# Reading a minibinder interface on ribosome-binding factor A

The surface in question is a stretch of beta sheet, its adjoining loops and a neighbouring helix on ribosome-binding factor A from Candidatus Taylorbacteria. An 83-residue minibinder covers it with two helices. Every structure and outcome here is a computed prediction, with no binding measurements behind it.

Target sequence: MKTDHRSERILSLIARFSAEYIARETGGHSLITVTRVELSDTLKYATIFFTVYPESEEEAALKFLQRRTNDMRGYIDEHVRMAQVPRLKCEIDWGEKNRQKIEDISAKDQKRK

Starting binder: MSKKKKKLRKKMLKELRKMNKELDKYRRKMSKIAMKIMELEDEGDEDGKEEAEKLQKKYDKLHKKFSEAEAEFMEAYNEAKKQ

The predicted pose of the binder on its target:
Amino acid sequence: MKTDHRSERILSLIARFSAEYIARETGGHSLITVTRVELSDTLKYATIFFTVYPESEEEAALKFLQRRTNDMRGYIDEHVRMAQVPRLKCEIDWGEKNRQKIEDISAKDQKRK
Amino acid sequence: MSKKKKKLRKKMLKELRKMNKELDKYRRKMSKIAMKIMELEDEGDEDGKEEAEKLQKKYDKLHKKFSEAEAEFMEAYNEAKKQ
Repeated sequence: MKTDHRSERILSLIARFSAEYIARETGGHSLITVTRVELSDTLKYATIFFTVYPESEEEAALKFLQRRTNDMRGYIDEHVRMAQVPRLKCEIDWGEKNRQKIEDISAKDQKRK
Repeated sequence: MSKKKKKLRKKMLKELRKMNKELDKYRRKMSKIAMKIMELEDEGDEDGKEEAEKLQKKYDKLHKKFSEAEAEFMEAYNEAKKQ
């Protein structure tokens, strides 16, 4: 059996509990949404991708999350109890931002009469 | 808006989605390389440092191609947005 099922479970748990951590730690100044997680081949590293609303808060949110990756890792470790929680990195999901920009244009076209 | 103009805009949007999928391929490759570099630097030995330097050069080449493609995407996006 390939490890795809184990890695998919790890990804799902990291995404769920990182989102939960972020919701607890933000003061509601911006909306940070976890969109996907990538896992290294060795399973030792994970990147958490997110989007931020409003867009003007992106830089602040990125810096805030990057400074709290160790705390977030600890939160996940307490709730998941996996053998080894990966080291975390947080990045803005530029691909998702672009998808949203494209769909905004598409939505305007569909509403034209 | 004419039927012909609507068809053109639909085609532009499909092209934008295609371009963004290609950008995502670059992003995934760069992200994997960055994770490998982190792993090698965390070990801290001289063989790992040499390999990390080789990977950094690969990353930089890929990033340059990504940046060029991203600029093309943004130019096309702005054109589509104008109507």

All mutations are in the binder. Each mutant is built from and compared with the incumbent, the best design so far, which is initially the starting binder.

## 1. What follows from changing aspartate 24 to asparagine and glutamate 39 to methionine?

In the binder's first helix, Asp24 forms a salt bridge with target Arg99, while Glu39 hydrogen-bonds to target Thr42 and rests against Tyr45.

The pair is predicted to be neutral and is not kept. Asn24 only grazes target Gly95, and Met39 retains Tyr45. The lost polar links may contribute little, or a new hydrogen bond from binder Glu43 to Tyr45 may compensate.

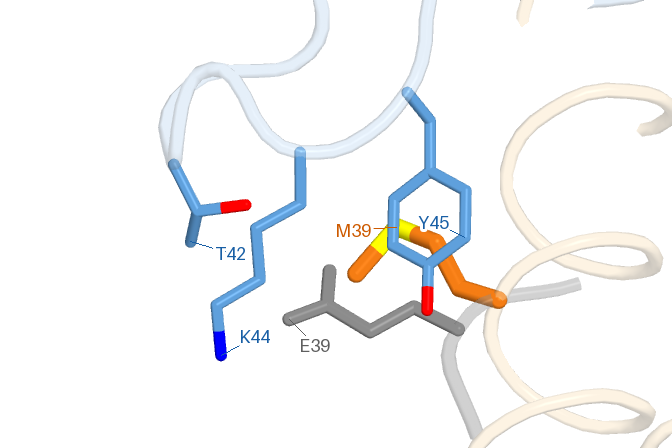
Glutamate 39 to methionine beside target Thr42, Lys44 and Tyr45, with the old side chain gray, the new one orange and target residues blue. The close-ups each come from a single predicted structure, whose polar contacts are dashed; the description keeps to bonds found in a majority of the models.

## 2. How does phenylalanine 73 to asparagine affect the interface?

Phe73, in the binder's second helix, lies against Asn98 and Ile102 of the target helix.

The modelled interface deteriorates sharply. Asn73 hardly reaches Asn98, and the bridge from binder Asp24 to target Arg99 also disappears. A small amide probably cannot replace the ring's nonpolar cover over Ile102.

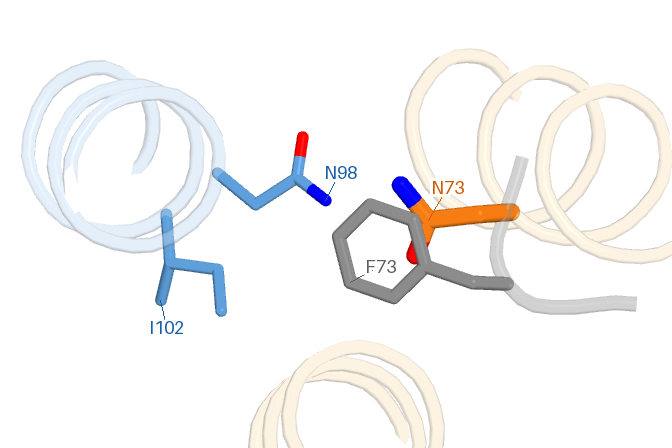
Phenylalanine 73 to asparagine, with target Asn98 and Ile102.

## 3. What happens with arginine 9 to glutamate and leucine 13 to valine?

Early in the binder's first helix, Arg9 pairs with target Asp109, and Leu13 contacts target Ile105 and Ser106.

The mutant comes out level in the prediction, so the incumbent stays. Glu9 finds a new salt bridge with target Lys108, and both new residues touch Ile105. With opposite charges close together, this end of the target seems able to accommodate either sign.

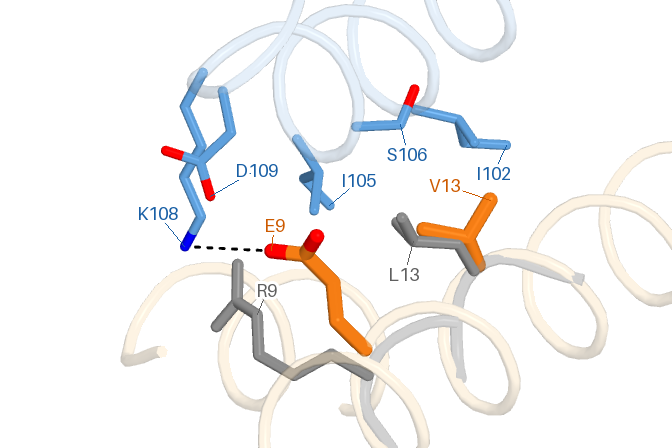
Arginine 9 to glutamate and leucine 13 to valine, near target Ile105, Ser106, Lys108 and Asp109.

## 4. What does phenylalanine 73 to serine do?

The binder ring that covers target Asn98 and Ile102 now gives way to a short hydroxyl side chain.

This is a far poorer predicted binder. Ser73 has no lasting target contact. Elsewhere, binder Arg28 gains a bridge to target Glu38 while binder Asp24 loses its own. Both small polar replacements suggest that position 73 needs hydrophobic bulk.

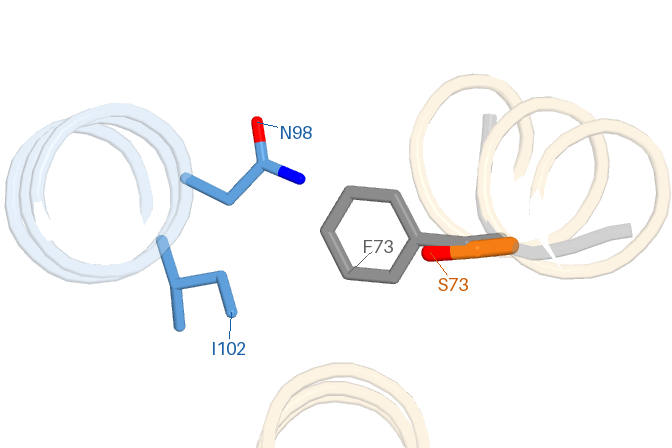
Phenylalanine 73 to serine, with target Asn98 and Ile102.

## 5. How does tyrosine 77 to glutamate fare?

One turn beyond Phe73, binder Tyr77 leans on target Lys101 and Ile105.

Predicted binding is about the same, and the mutation is dropped. Glu77 only brushes Lys101, with no salt bridge despite the opposite charges. The tyrosine's contacts appear much less valuable than those of Phe73.

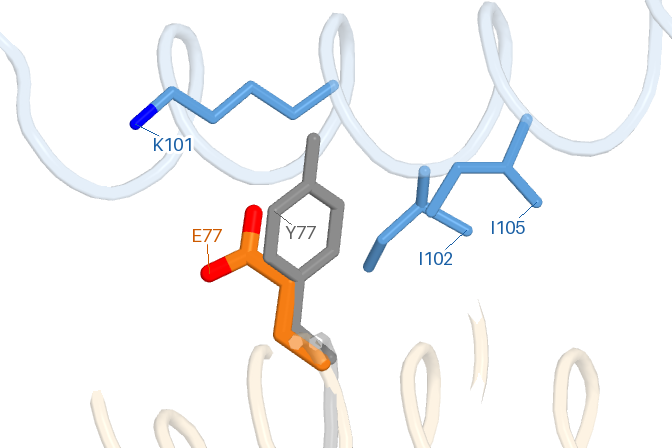
Tyrosine 77 to glutamate, facing target Lys101, Ile102 and Ile105.

## 6. What comes of asparagine 20 to threonine with tyrosine 77 to histidine?

Binder Asn20, in the first helix, hydrogen-bonds to target Asn98 and the backbone of Gly95. Binder Tyr77 contacts target Lys101 and Ile105.

The mutant comes out behind in the prediction. His77 keeps the tyrosine's partners, whereas the shorter Thr20 loses the hydrogen bonds and only skims Asn98 and Ile102. That makes position 20 the likelier cause, although neither mutation is tested alone.

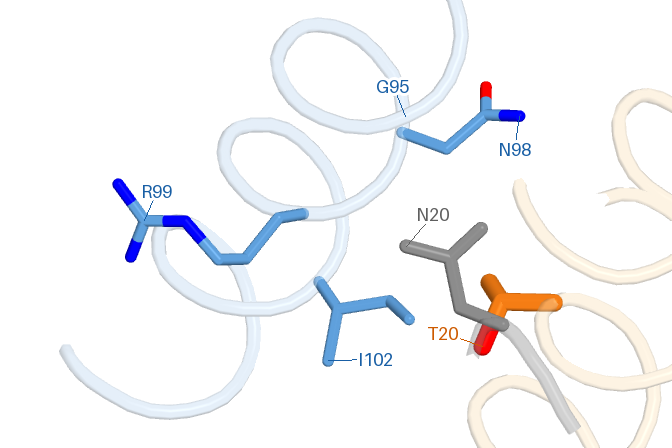
Asparagine 20 to threonine, among target Gly95, Asn98, Arg99 and Ile102.

## 7. What is the effect of glutamate 39 to leucine and aspartate 42 to tyrosine?

Late in the binder's first helix, Glu39 contacts target Thr42 and Tyr45. Binder Asp42 hydrogen-bonds to Tyr45 and pairs with target Arg87.

The mutant is predicted to bind more weakly. Leu39 still lies against Tyr45, but Tyr42 makes only glancing contact with Tyr45 and Arg87. Stripping polar links from both positions may cost too much, or the bulky ring may fit poorly.

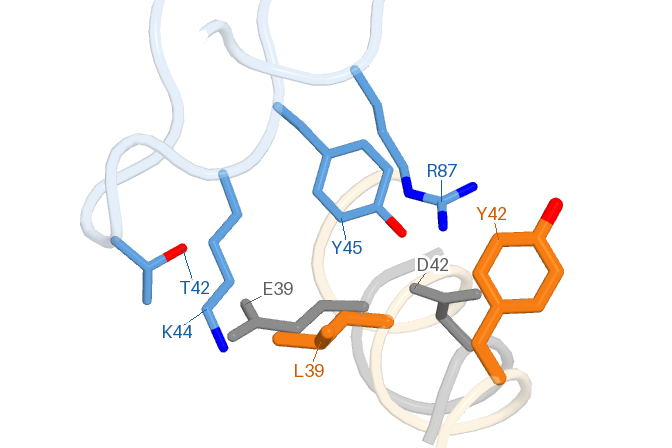
Glutamate 39 to leucine and aspartate 42 to tyrosine, near target Thr42, Tyr45 and Arg87.

## 8. Where do arginine 17 to tyrosine and glutamate 39 to glutamine lead?

Arg17, in the binder's first helix, rests on target Ile102. Binder Glu39 hydrogen-bonds to target Thr42 and adjoins Tyr45.

The modelled interface holds roughly steady, leaving the incumbent in place. Tyr17 retains Ile102, and Gln39 retains Tyr45 without the hydrogen bond. Side-chain packing may count for more than charge at these positions.

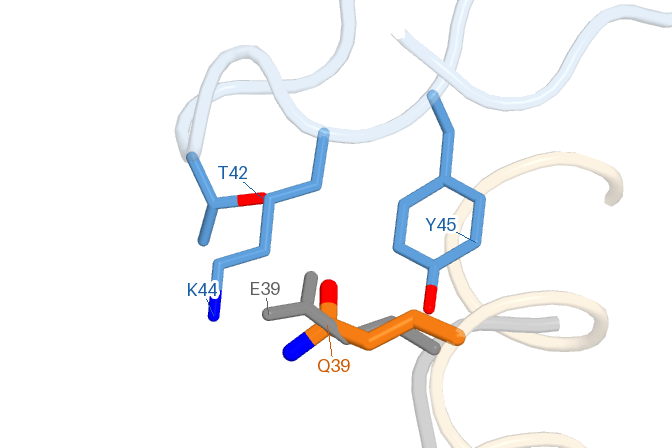
Glutamate 39 to glutamine, beside target Thr42, Lys44 and Tyr45.

## 9. How does the design respond to alanine 80 to serine?

Ala80, near the end of the binder's second helix, makes only faint contact with target Ile105.

The mutation is predicted to be deleterious. Ser80 makes the same faint contact, so the contacts do not explain the result. Serine's lower helix propensity is one possibility.

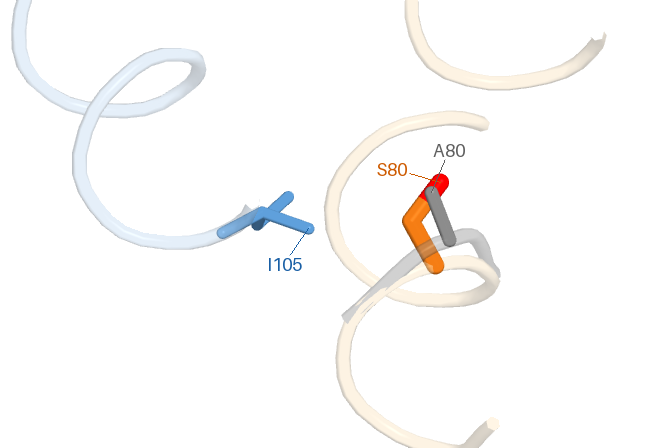
Alanine 80 to serine, next to target Ile105.

## 10. What does arginine 17 to tryptophan change?

Binder Arg17, which lies over target Ile102, is now exchanged for the largest aromatic side chain.

The mutant ties with the incumbent in the prediction and is set aside. Trp17 spreads across target Arg99, Ile102 and Glu103, but binder Leu13 loses target Ser106, and binder Asp24 loses its bridge. As with tyrosine, a ring seems to fit here without a net advantage.

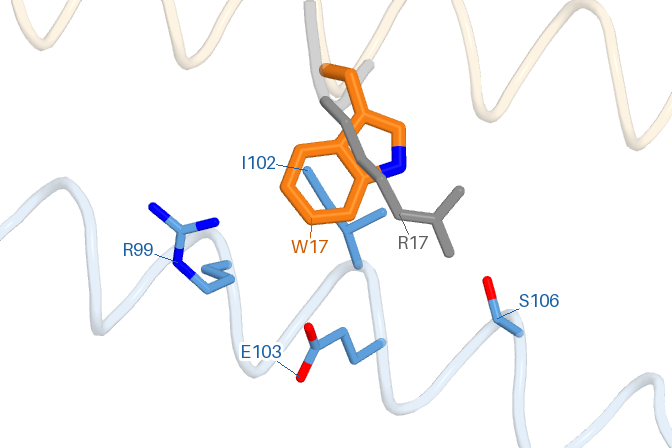
Arginine 17 to tryptophan, with target Arg99, Ile102, Glu103 and Ser106.

## 11. What results from arginine 9 to methionine and glutamine 83 to asparagine?

Binder Arg9 forms a salt bridge with target Asp109. Gln83, the binder's last residue, just reaches target Arg112.

This is an equally good predicted binder, or nearly so, and is not adopted. Met9 settles against target Ile105, while Asn83 has no persistent partner. Together with the glutamate mutant, this suggests that position 9 can trade its Asp109 bridge for other contacts.

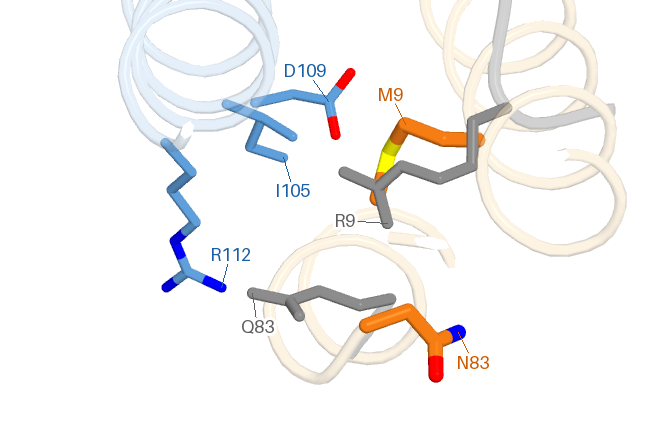
Arginine 9 to methionine and glutamine 83 to asparagine, near target Ile105, Asp109 and Arg112.

## 12. How do arginine 28 to leucine and aspartate 42 to asparagine play out?

Arg28, midway along the binder's first helix, sits near the like charge of target Arg36. Binder Asp42 bonds to target Tyr45 and Arg87.

The combination is predicted to be neutral, and the incumbent remains. Leu28 removes the charge repulsion but scarcely meets target Glu38. Asn42 keeps the Tyr45 hydrogen bond and gives up the salt bridge. The effects may cancel, or both may be small.

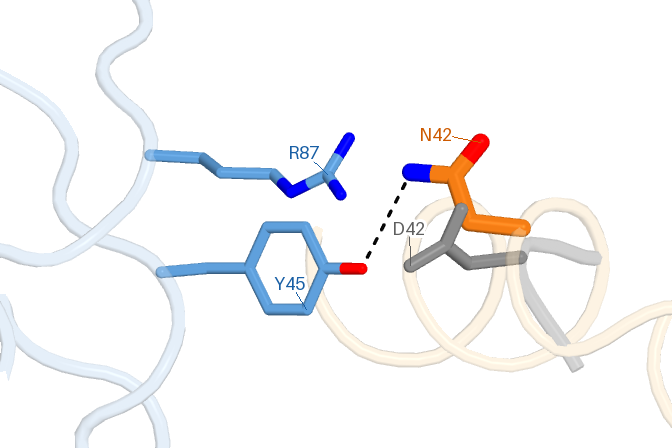
Aspartate 42 to asparagine, with target Tyr45 and Arg87.

## 13. What is the effect of tyrosine 77 to leucine?

Binder Tyr77, lying against target Lys101 and Ile105, here becomes a branched aliphatic residue.

The modelled interface improves, and this mutant becomes the incumbent. Leu77 only lightly touches Lys101, Ile102 and Ile105. Far away, binder Glu39 gains backbone hydrogen bonds to target Asp41 and Thr42, while binder Asp42 loses its bridge to target Arg87.

The local contacts do not explain the gain. Since glutamate makes no difference here, removing the ring is apparently not enough. Leucine's compact, nonpolar shape may let the binder seat better.

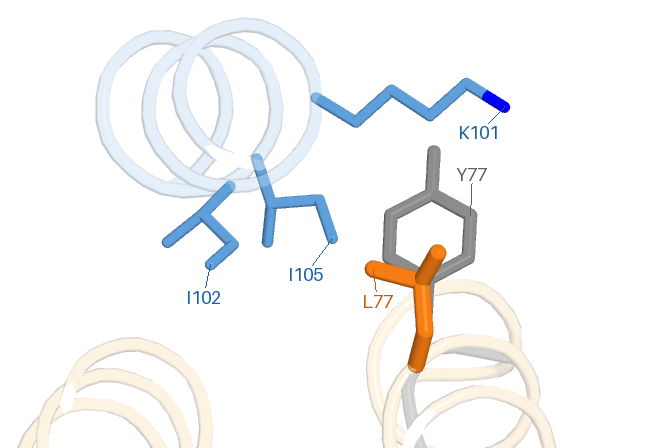
Tyrosine 77 to leucine, facing target Lys101, Ile102 and Ile105.

## 14. What happens with leucine 23 to phenylalanine?

In the first helix of the incumbent, which now carries Leu77, Leu23 only grazes target Asn98.

The prediction puts this mutant behind. Phe23 reaches target Trp94, but binder Arg27 loses that same tryptophan, and binder Asp24 and Met35 lose target Arg99 and Thr47, respectively. The added ring may displace more useful contacts than it supplies.

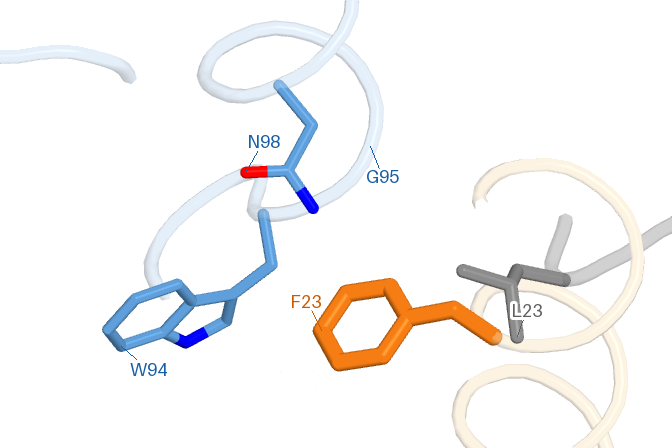
Leucine 23 to phenylalanine, near target Trp94, Gly95 and Asn98.

## 15. How does leucine 16 to tyrosine compare?

Leu16, in the binder's first helix, sits against target Ile102.

The modelled interface neither clearly improves nor deteriorates, so leucine stays. Tyr16 keeps the contact with Ile102, though binder Phe73 loses it. The larger ring seems to redistribute the cover over this isoleucine without adding much.

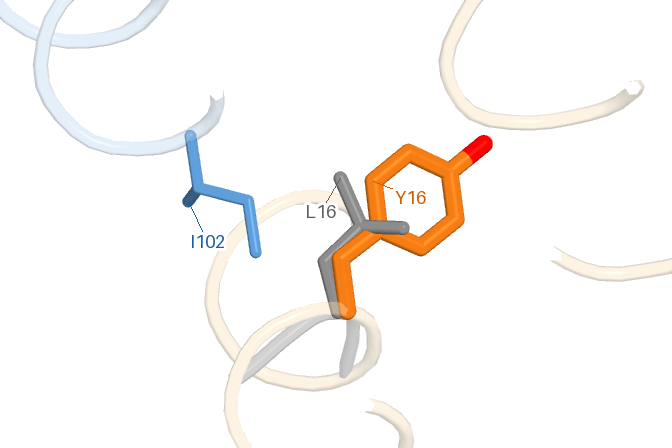
Leucine 16 to tyrosine, against target Ile102.

## 16. What follows from leucine 16 to lysine and lysine 81 to arginine?

Binder Leu16 contacts target Ile102, and Lys81, at the end of the binder's second helix, rests on target Ile105.

The pair is predicted to be strongly deleterious, and the binder adopts a different pose. Lys16 now brushes target Leu31 and Tyr53, while Arg81 bonds to target Glu58 and the backbone of Val52. Placing a charge against Ile102 plausibly disrupts the original fit, since tyrosine is tolerated there, but neither mutation is isolated.

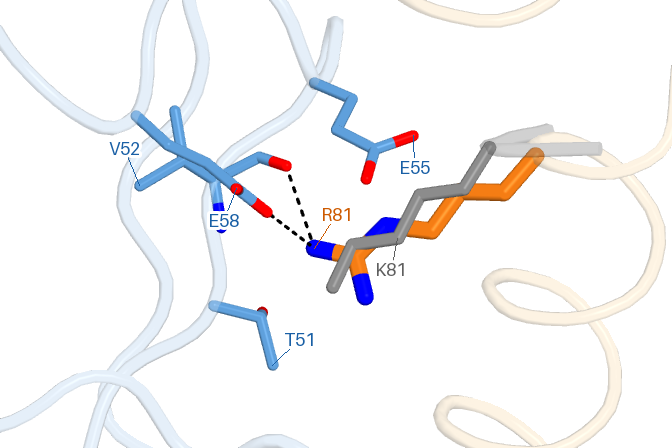
Lysine 81 to arginine, with the old binder laid onto the new pose, near target Thr51, Val52, Glu55 and Glu58.

## 17. What comes of arginine 27 to glutamine and serine 31 to threonine?

In the middle of the binder's first helix, Arg27 lies against target Trp94, and Ser31 hydrogen-bonds to target Glu38.

The mutant is predicted to bind more tightly and becomes the incumbent. Gln27 keeps Trp94, adds target Phe49, and hydrogen-bonds to target Glu91 and the backbone of Ile92 and Trp94. Thr31 also bonds to Glu91 and nestles against target Thr47 and Phe49.

Glutamine's amide can both donate and accept hydrogen bonds, which suits exposed backbone, and threonine's methyl group probably fills space over the sheet. The credit belongs to the pair, as neither is tested alone.

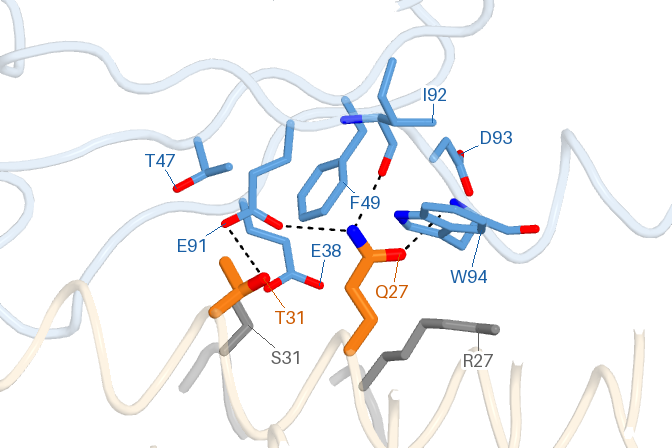
Arginine 27 to glutamine and serine 31 to threonine, among target Glu38, Thr47, Phe49, Glu91, Ile92 and Trp94.

## The resulting design

The best design overall carries tyrosine 77 to leucine, arginine 27 to glutamine and serine 31 to threonine. It is a far better predicted binder than the starting design, and its interface is modelled with confidence.

Final binder: MSKKKKKLRKKMLKELRKMNKELDKYQRKMTKIAMKIMELEDEGDEDGKEEAEKLQKKYDKLHKKFSEAEAEFMEALNEAKKQ

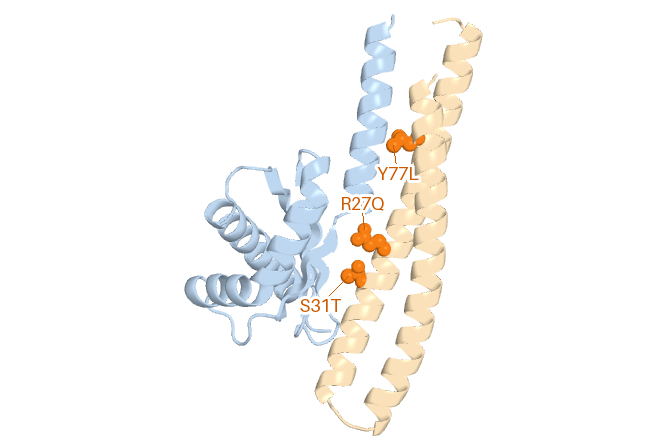
The whole final complex, with the target pale blue, the binder pale orange and the side chains that differ from the start as orange spheres.

## What this target wants from a binder

Along the target helix, the predictions favor nonpolar cover for Ile102 and Ile105. In the binder, that means a bulky hydrophobe such as Phe73, an uncharged packing residue at 16, and leucine at 77.

Toward the sheet and the start of that helix, they favor neutral side chains that both pack and hydrogen-bond. Binder Gln27 and Thr31 together engage target Phe49, Glu91 and Trp94, and binder Asn20 appears worth keeping for target Gly95 and Asn98. Around target Tyr45, binder Met35 and Met38 supply untested packing, and a small hydrogen-bonding residue at 42 seems suitable.

Individual salt bridges look negotiable, and binder positions 9, 17, 24, 28 and 39 accept the alternatives tried in at least one mutant each. The predictions argue against small polar residues at 73, phenylalanine at 23 and serine at 80. From paired mutations only, they also caution against lysine at 16, threonine at 20, and leucine at 39 with tyrosine at 42.